An acidic patch interleaved with exposed hydrophobic side chains poses a double problem for a binder, which must cover the nonpolar surface while compensating the nearby carboxylates for the water they lose. The site studied here, on a putative 2Fe-2S ferredoxin from Sphingomonadales, was of this kind, and the binder was a nanobody (VHH). All structures and changes in binding were computational predictions, and none was confirmed by measurement.

The target sequence was: MPKVTYRPVNGDAITVDAFPDMTLMEIALCNDIPGIVGLCGGICSCATCHVYIDDAWVARLPQPTGEERDMVDGLDNARPTSRLGCQVTVTDALDGLVVEVAEEA

The starting nanobody sequence was: QVQLQESGGGLVQAGGSLRLSCAASGGTFSIYATGWFRQAPGKEREFVAASNRIVGRTYYADSVRGRFTISRDNAKNTVYLEMNSLKPEDTAVYYCAAFARDYSTGRYRFGELFWGQGTQVTVSS

Folding the sequences together gives this model.
């Protein structure tokens, strides 16, 4: 069962368990992670699940789709490591994934 | 404290069916997601299926997709695993686990993962 570490804007890092194939947004909502809201329910139409992938992990994730890139590119606080948490599926291969929760834009 | 209890295990012939239940009880709580795991003798515990209540998604391991169905009765705080076309390879202790928030303790905490005690499923050839 994979584990994910979230670094919220305020507070200590939070490491939680995930069921395989949950997205970063789903894991965060199941664990009440501060700063992840998921208003659109994961349909890639909002940015309330915005995270930054830790540099050690960026190369291990699939590239974002054009829709995700377009949404992220519209954010004032986007970084090269930005992803929408609803678009990142956490498999057993990503056990130990570390993300930073982005500030609400 | 919220507790999970599995039931519905037993002995069945290959090709048969069983329905497992995972009932949650013990005070005031909210369930965010429930999953089924299994462990055969000498093997590591493996994921079987899950139901995410927050986003309404279900998830299945490839080995059970199309044969097992997870469902939920929110009024009873119960999740079911309907297992069809059972094979000897499905023989294991089946555990449920849930992401839940337990309001009964008064503790401030992020969501917790709770485990049941397990129920044996044996599929004979």
């Amino acid at each position: 069962m994979p584990k994910v570490t979230y670094r919220p804007v305020n507070g200590d890092a939070i490491t939680v368990d995930a069921f395989p194939d949950m997205t970063l947004m789903e894991i965060a909502l199941c664990n009440d992670i501060p700063g992840i809201v998921g208003l659109c329910g994961g349909i890639c139409s909002c940015a309330t699940c915005h995270v930054y992938i830790d540099d050690a992990w960026v190369a291990r994730l699939p590239q974002p789709t054009g829709e995700e890139r377009d949404m992220v590119d519209g954010l004032d606080n986007a970084r090269p490591t930005s992803r929408l948490g609803c678009q990142v599926t956490v498999t057993d291969a990503l056990d130990g994934l570390v993300v930073e929760v982005a500030e609400e834009a | 404290q919220v507790q999970l209890q599995e039931s519905g295990g037993g002995l069945v012939q290959a090709g048969g069916s069983l329905r497992l239940s995972c009932a949650a009880s013990g005070g005031t709580f909210s369930i965010y997601a429930t999953g089924w795991f299994r462990q055969a003798p000498g093997k590591e515990r493996e994921f079987v299926a899950a139901s995410n209540r927050i986003v309404g998604r279900t998830y299945y391991a490839d080995s059970v997709r199309g044969r097992f169905t997870i469902s939920r009765d929110n009024a009873k705080n119960t999740v079911y695993l309907e297992m069809n076309s059972l094979k000897p390879e499905d023989t294991a202790v089946y555990y449920c686990a849930a992401f839940a928030r337990d309001y009964s303790t008064g503790r401030y905490r992020f969501g917790e993962l709770f485990w049941g005690q397990g129920t044996q499923v044996t599929v004979s050839s």

Residues were numbered sequentially along each chain, without an antibody numbering scheme. In the starting model, binder residues Phe37, Ala50, Ala97, Phe99 and Leu113 surrounded Phe19 in a loop of the target. Arg57 and Tyr59 of CDR2 engaged Glu26 on a target helix, while Tyr32 of CDR1 and Arg101 of CDR3 met target Asp32. Each mutant was built on and compared with the reference, the best design up to that point, which was initially the starting nanobody.

The first mutant combined p.Ala33Ile with p.Leu113Lys, and predicted binding was greatly diminished. Ala33 in CDR1 had only grazed target Phe19, Met22 and Cys30, whereas Leu113 in CDR3 had rested against target Met1, Asp17 and Phe19. No reliable binding mode emerged for the mutant. Either added bulk or a partly buried charge beside the target's aromatic ring could have been responsible.

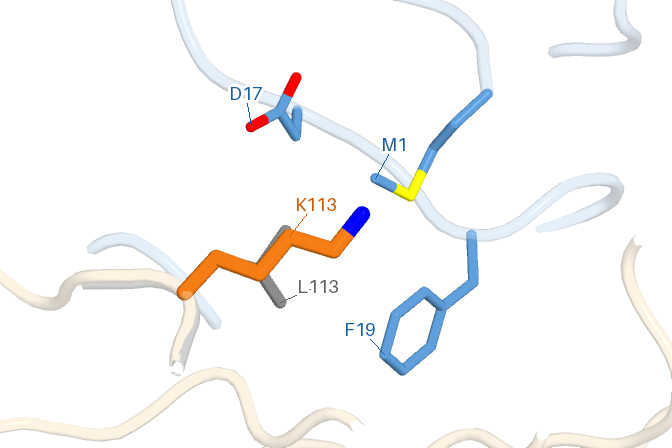
The p.Leu113Lys mutation, laid onto the reference pose, with the old side chain in gray, the new one in orange and target Met1, Asp17 and Phe19 in blue. Dashes in these pictures mark polar contacts in a single prediction; some don't hold up in repeat predictions, and the text doesn't count them.

Once p.Tyr32Trp and p.Asn52Phe were introduced, the modelled interaction weakened sharply, and the nanobody could not be placed with confidence. Binder Tyr32 had covered target Cys30 and hydrogen-bonded to target Asp32, while Asn52 in CDR2 had lightly touched target Met22, Glu26 and Cys30. Both replacements were larger and less polar, which may have suited this carboxylate-lined region poorly.

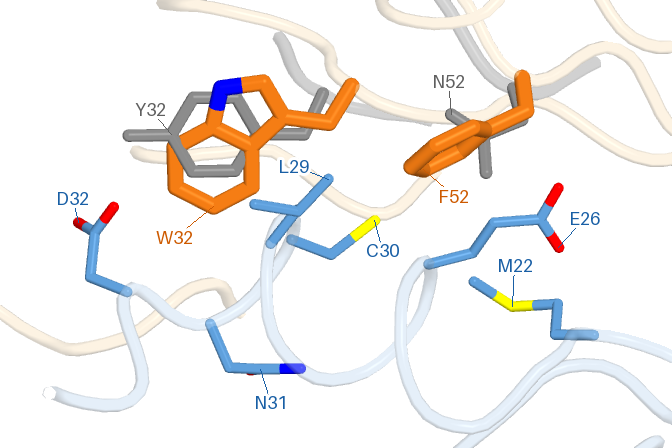
The p.Tyr32Trp and p.Asn52Phe mutations with target Met22, Glu26, Cys30 and Asp32.

In silico, p.Arg101Gln lowered affinity severely and left the geometry of the complex uncertain. Arg101 in CDR3 had formed a salt bridge with target Asp32. Glutamine can donate hydrogen bonds but is shorter and uncharged, so this single mutation suggested that the charge or reach of arginine was needed.

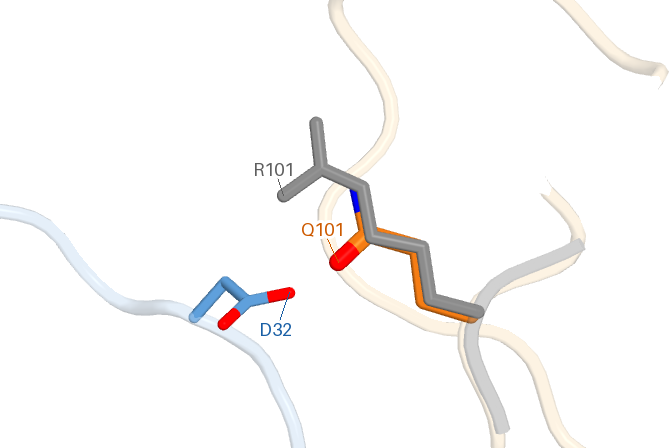
The p.Arg101Gln mutation, laid onto the reference pose, with target Asp32.

The mutant carrying p.Phe99Ile and p.Phe110Tyr, set against the reference, was predicted to be a weaker binder. Within CDR3, Phe99 had spanned target Asp17, Phe19, Cys30 and Asn31, of which isoleucine retained only Phe19. Binder residue 110 exchanged target Asp32 and Pro34 for target Ile14. Binder Ala33 and Tyr59 gained packing against target Phe19 and Glu26, respectively, while binder Tyr32 and Leu113 lost theirs against target Asp32 and Phe19. The cost of this rearrangement could not be assigned to either mutation.

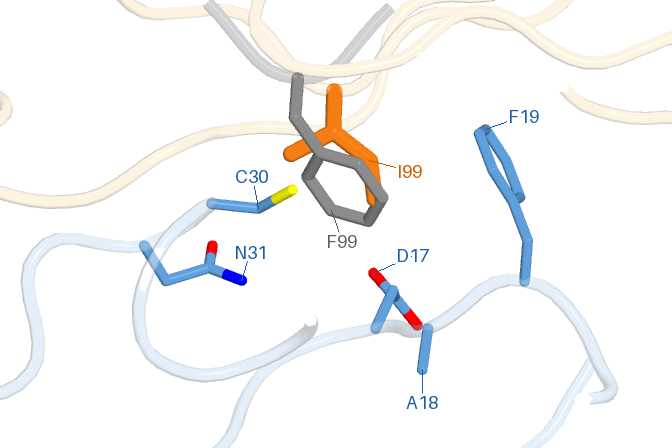
The p.Phe99Ile mutation among target Asp17, Phe19, Cys30 and Asn31.

The model estimated that p.Thr34Ser diminished binding greatly, leaving no well-defined complex. Thr34 in CDR1 had made only marginal contact with target Phe19, too little to explain the result. The β-branched threonine may instead have supported the local structure of the nanobody.

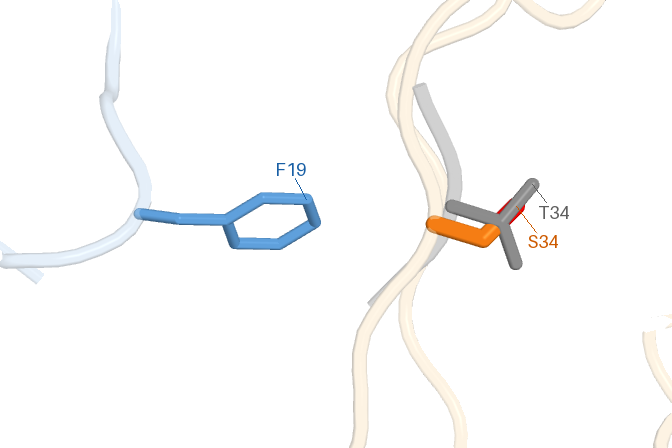
The p.Thr34Ser mutation beside target Phe19.

With p.Thr34Met and p.Phe99Ile, predicted binding weakened markedly. Methionine merely brushed target Phe19, as threonine had, and Ile99 again kept that ring as its only packing partner. Binder Ala33 closed onto it, but binder Leu113 lost its packing there, as did binder Phe110 against target Pro34. The result was compatible with a structural role for threonine, although it did not isolate one.

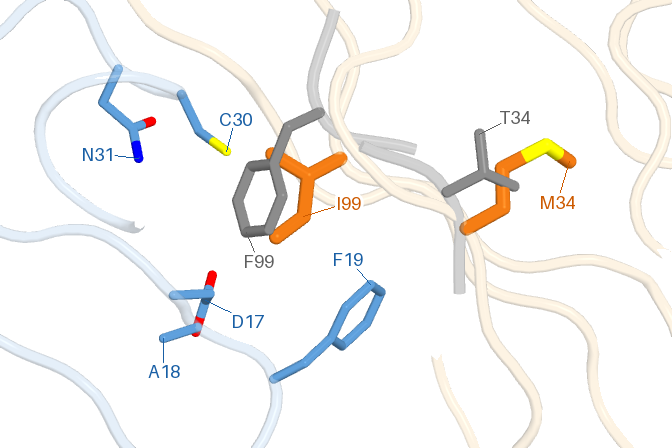
The p.Phe99Ile and p.Thr34Met mutations with target Asp17, Phe19, Cys30 and Asn31.

Next, p.Tyr32Leu and p.Leu113Ile were examined together. Computed binding was strongly diminished, and no dependable pose was found. Leucine could not reproduce the tyrosine's hydrogen bond to target Asp32, and isoleucine moved the branch point of a side chain that had fitted against target Met1, Asp17 and Phe19. Either change might have accounted for the loss.

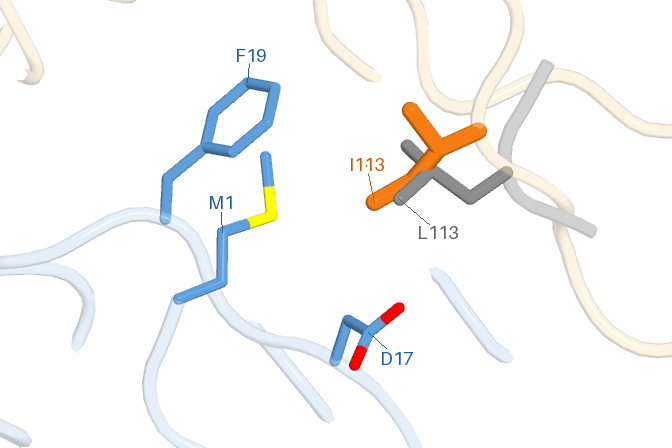
The p.Leu113Ile mutation with target Met1, Asp17 and Phe19.

Once p.Tyr32Lys and p.Tyr59His were introduced, the predicted interaction strengthened, and this mutant became the reference. Binder Lys32 still lay against target Cys30 but replaced the hydrogen bond to target Asp32 with a salt bridge. Binder His59 preserved the tyrosine's packing against target Asp21 and Met22 and its hydrogen bond to target Glu26, while adding hydrogen bonds to the side chain and backbone of Asp21. Binder Asn52 also gained a hydrogen bond to target Glu26. Better pairing of the carboxylates was a plausible explanation, though neither mutation was tested alone.

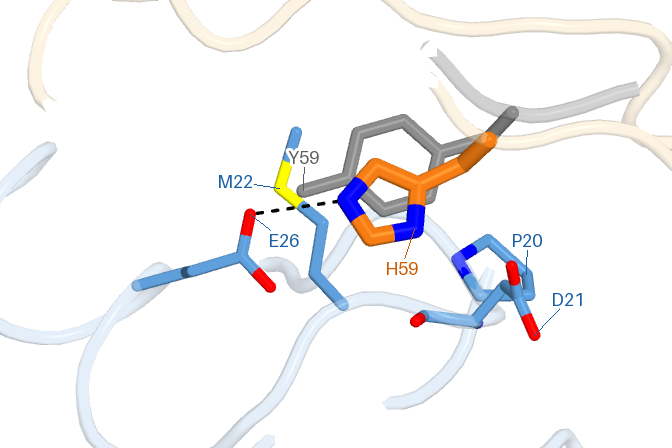
The p.Tyr59His mutation with target Pro20, Asp21, Met22 and Glu26.

In silico, p.Val55Tyr with p.Gly111Leu reduced affinity drastically, and the complex was no longer well defined. Val55 in CDR2 had rested on target Glu26, and Gly111 in CDR3 had made a backbone hydrogen bond with target Asn31. Larger side chains may have obstructed either close approach, and the loop may also have depended on the conformational freedom of glycine.

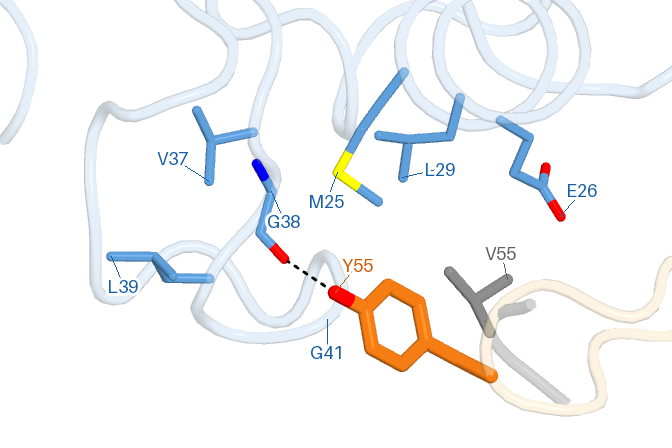
The p.Val55Tyr mutation with target residues including Met25, Glu26, Leu29 and Leu39.

Compared with the reference, the mutant bearing p.Thr34Lys and p.His59Glu was a far weaker binder in the calculation, with no trustworthy pose. Glutamate placed a negative charge where histidine had hydrogen-bonded to target Asp21 and Glu26, making repulsion likely. Lysine meanwhile replaced the threonine at the edge of target Phe19, where even serine had been poorly tolerated.

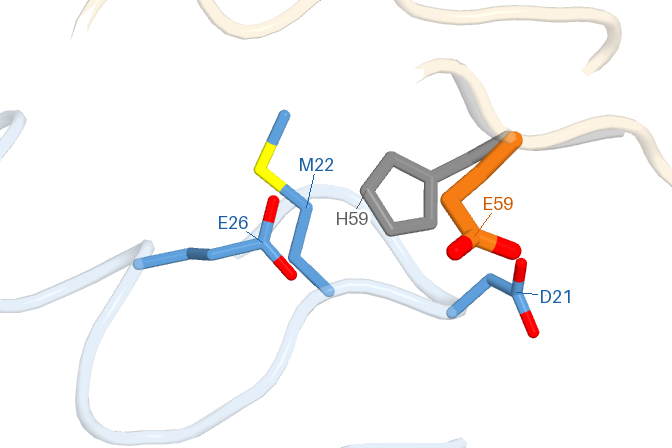
The p.His59Glu mutation, laid onto the reference pose, with target Asp21, Met22 and Glu26.

The model estimated that p.Phe99Ala boosted binding, and the mutation was carried forward. Alanine gave up the ring's packing against target Asp17, Phe19, Cys30 and Asn31, remaining only just in touch with Phe19 and Cys30. In return, binder Ala33 and Phe47 settled against target Phe19, and binder Gly111 formed a backbone-to-backbone hydrogen bond with target Asp17. Removing bulk apparently let the surrounding residues seat more closely. Isoleucine, tested only in double mutants, may have sacrificed the aromatic contacts without freeing enough space.

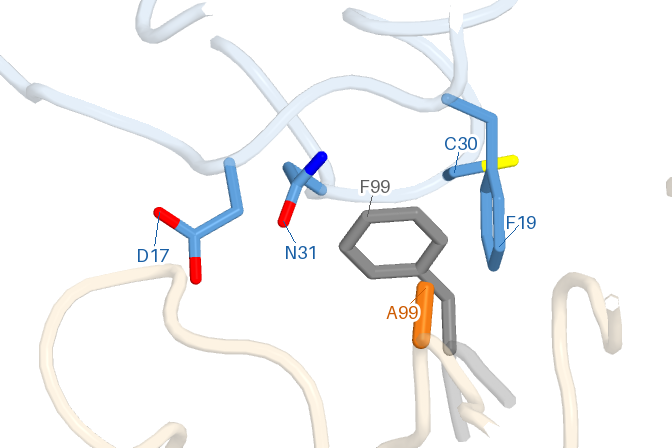
The p.Phe99Ala mutation among target Asp17, Phe19, Cys30 and Asn31.

With p.Phe110Tyr, predicted binding held roughly steady, and the reference was retained. By this stage binder Phe110 only skimmed target Thr15, and tyrosine made no persistent contact, so the added hydroxyl seemed to have little to gain or disturb.

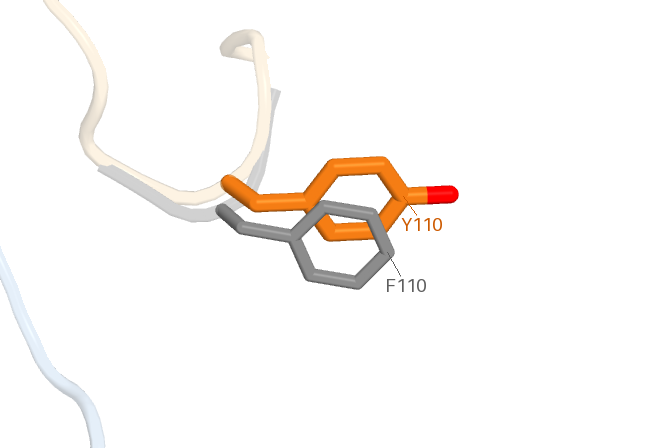
The p.Phe110Tyr mutation, with no target residue near enough to be drawn.

The reversion p.His59Tyr was then examined with p.Tyr108Leu. Modelled binding was essentially unaffected, and neither mutation was kept. Binder Tyr59 packed against target Asp21, Met22 and Glu26 and hydrogen-bonded to Glu26, but the histidine's bonds to Asp21 were lost, as was that between binder Asn52 and target Glu26. CDR3 residue 108 made no stable target contact in either form. Packing may have offset the lost hydrogen bonds, and the result hinted that binder Lys32 had contributed to the earlier gain.

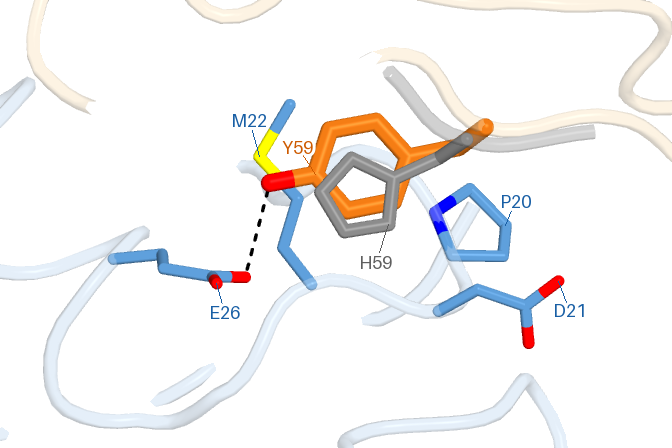
The p.His59Tyr mutation with target Pro20, Asp21, Met22 and Glu26.

Once p.Asn52Asp and p.Gly111Asp were in place, the computed interaction weakened severely and no convincing arrangement remained. Binder Asn52 had lain against target Met22 and hydrogen-bonded to target Glu26, while binder Gly111 had paired with the backbone of target Asp17. Each mutation thus set a carboxylate near an acidic partner, and repulsion at either site was a reasonable inference.

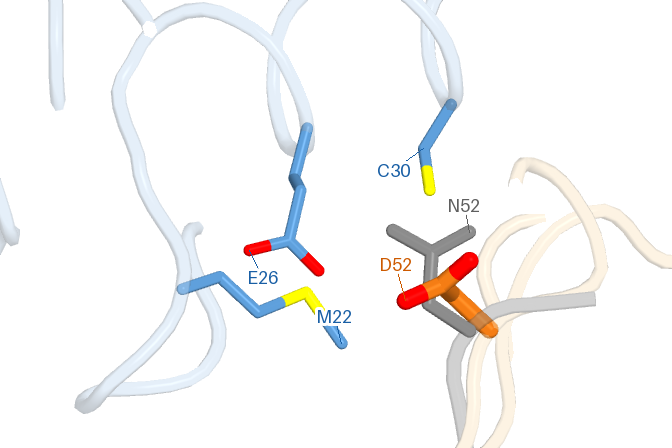
The p.Asn52Asp mutation, laid onto the reference pose, with target Met22, Glu26 and Cys30.

In silico, p.Arg57His with p.Tyr108Leu lowered affinity. Histidine in CDR2 still leaned on target Glu26 but, being shorter and mostly neutral, did not keep the arginine's salt bridge. Binder residue 108 again had no lasting contact, and because p.Tyr108Leu had already appeared in a mutant with little net effect, the missing ion pair was the likelier cause.

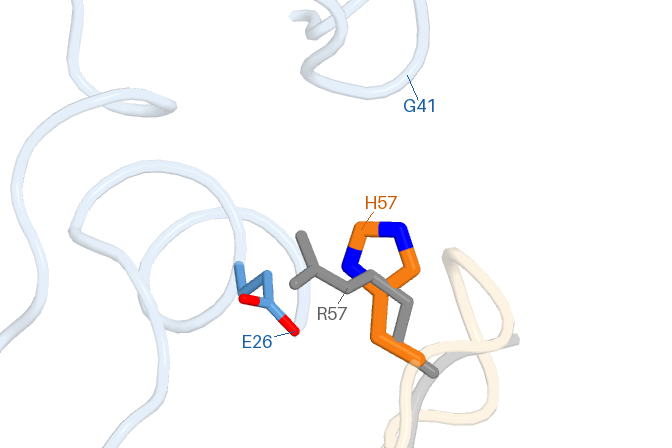
The p.Arg57His mutation with target Glu26 and Gly41.

The combination of p.Gly35Asn and p.Phe110Gly was predicted to give a much weaker binder than the reference, with no reliable orientation. Gly35 in CDR1 and Phe110 in CDR3 had scarcely reached target Phe19 and Thr15, respectively, so lost contacts explained little. Asparagine may have crowded the pocket for target Phe19, or the new glycine may have loosened CDR3.

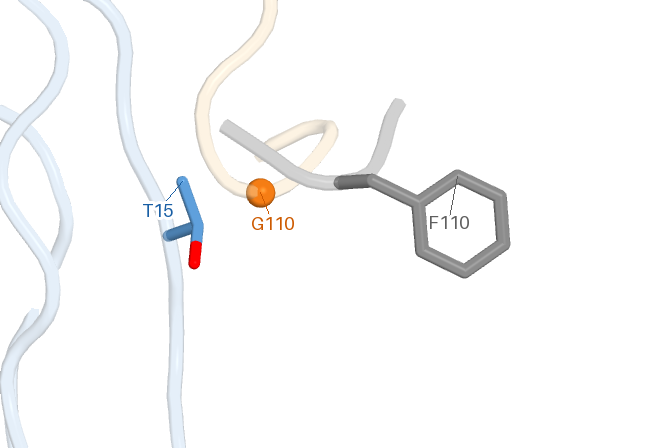
The p.Phe110Gly mutation, laid onto the reference pose, with target Thr15.

The model estimated that p.Ala33Leu with p.Asn52Lys greatly diminished binding, and it could not position the mutant securely. Binder Ala33 had abutted target Phe19, and binder Asn52 had engaged target Met22 and Glu26. Although lysine could in principle pair with that glutamate, both replacements may have been too large, consistent with the earlier double mutants that enlarged either position.

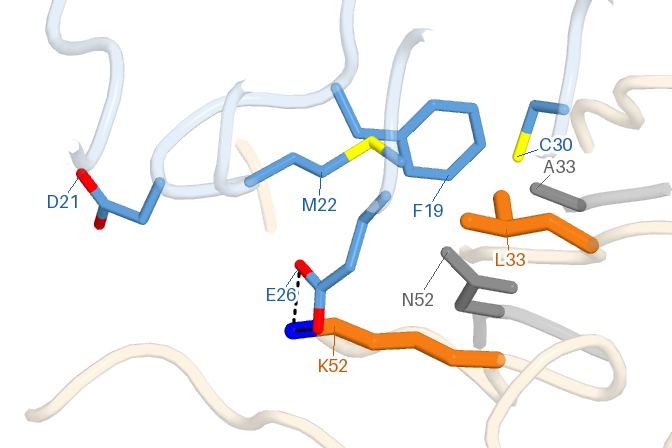
The p.Ala33Leu and p.Asn52Lys mutations with target Phe19, Met22, Glu26 and Cys30.

With p.Thr105Gly and p.Tyr108Asp, predicted binding improved, and both mutations entered the reference. Neither CDR3 position held a consistent contact with the target before or after, so direct interactions did not explain the gain. An effect on loop conformation remained a conjecture.

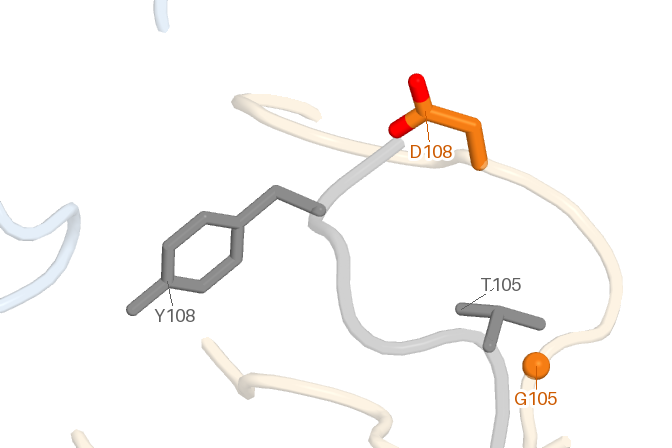
The p.Thr105Gly and p.Tyr108Asp mutations, with the earlier binder laid onto the new pose and no target residue near enough to be drawn.

The pair p.Phe110Trp and p.Gly111Lys was also examined, and expected binding was greatly diminished. Binder Phe110 had by now packed against target Ile14, whereas tryptophan only grazed target Asn31. Lysine lost the glycine's backbone hydrogen bond to target Asp17 and made only glancing contact along that strand. Binder Leu113 likewise lost a backbone hydrogen bond to target Asp17, and binder Phe47 its packing against target Phe19. CDR3 appeared to have been unseated, despite the positive charge added near an aspartate.

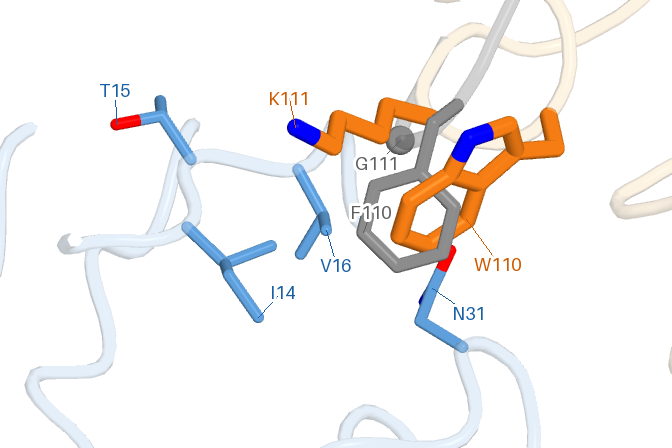
The p.Phe110Trp and p.Gly111Lys mutations with target Ile14, Thr15, Val16 and Asn31.

The best design overall therefore carried p.Tyr32Lys, p.Tyr59His, p.Phe99Ala, p.Thr105Gly and p.Tyr108Asp. It was predicted to bind far better than the starting nanobody, through a confidently modelled interface.

Its sequence was: QVQLQESGGGLVQAGGSLRLSCAASGGTFSIKATGWFRQAPGKEREFVAASNRIVGRTHYADSVRGRFTISRDNAKNTVYLEMNSLKPEDTAVYYCAAAARDYSGGRDRFGELFWGQGTQVTVSS

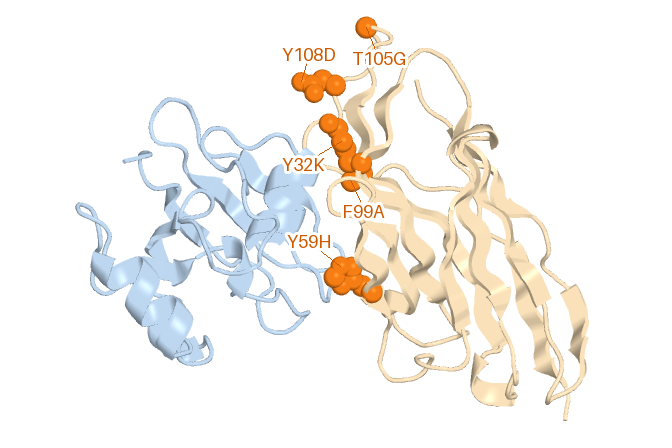
The whole final complex, with the target in pale blue, the binder in pale orange and the side chains that differ from the start as orange spheres.

Taken together, the predictions favored a close-fitting hydrophobic pocket for target Phe19. The binder formed it from small residues (Ala33, Ala50 and Ala97, with Ala99 leaving room) and larger ones (framework Phe37 and Phe47, and Leu113 of CDR3). Around it, binder Trp115, Ile54, Val55 and Phe110 covered target Met1, Leu29, Glu26 and Ile14, respectively, and binder Gly111 paired with the backbone of target Asp17. For the surrounding carboxylates, the predictions favored cations and hydrogen-bond donors on the binder: Lys32 and Arg101 for target Asp32, Arg57 and Asn52 for target Glu26, and His59 between target Asp21 and Glu26, where tyrosine appeared comparable.

The clearest changes to avoid in the binder were the replacement of Arg101 by glutamine and of Thr34 by serine. On the less direct evidence of double mutants, the predictions also disfavored losing the charge of Arg57, placing acids at positions 52, 59 or 111, adding bulk at positions 33, 35, 52 or 55, and replacing Gly111 or Leu113. They rewarded matched charges at the rim and room at the center, where a smaller side chain at binder position 99 outperformed a ring with more extensive contacts of its own.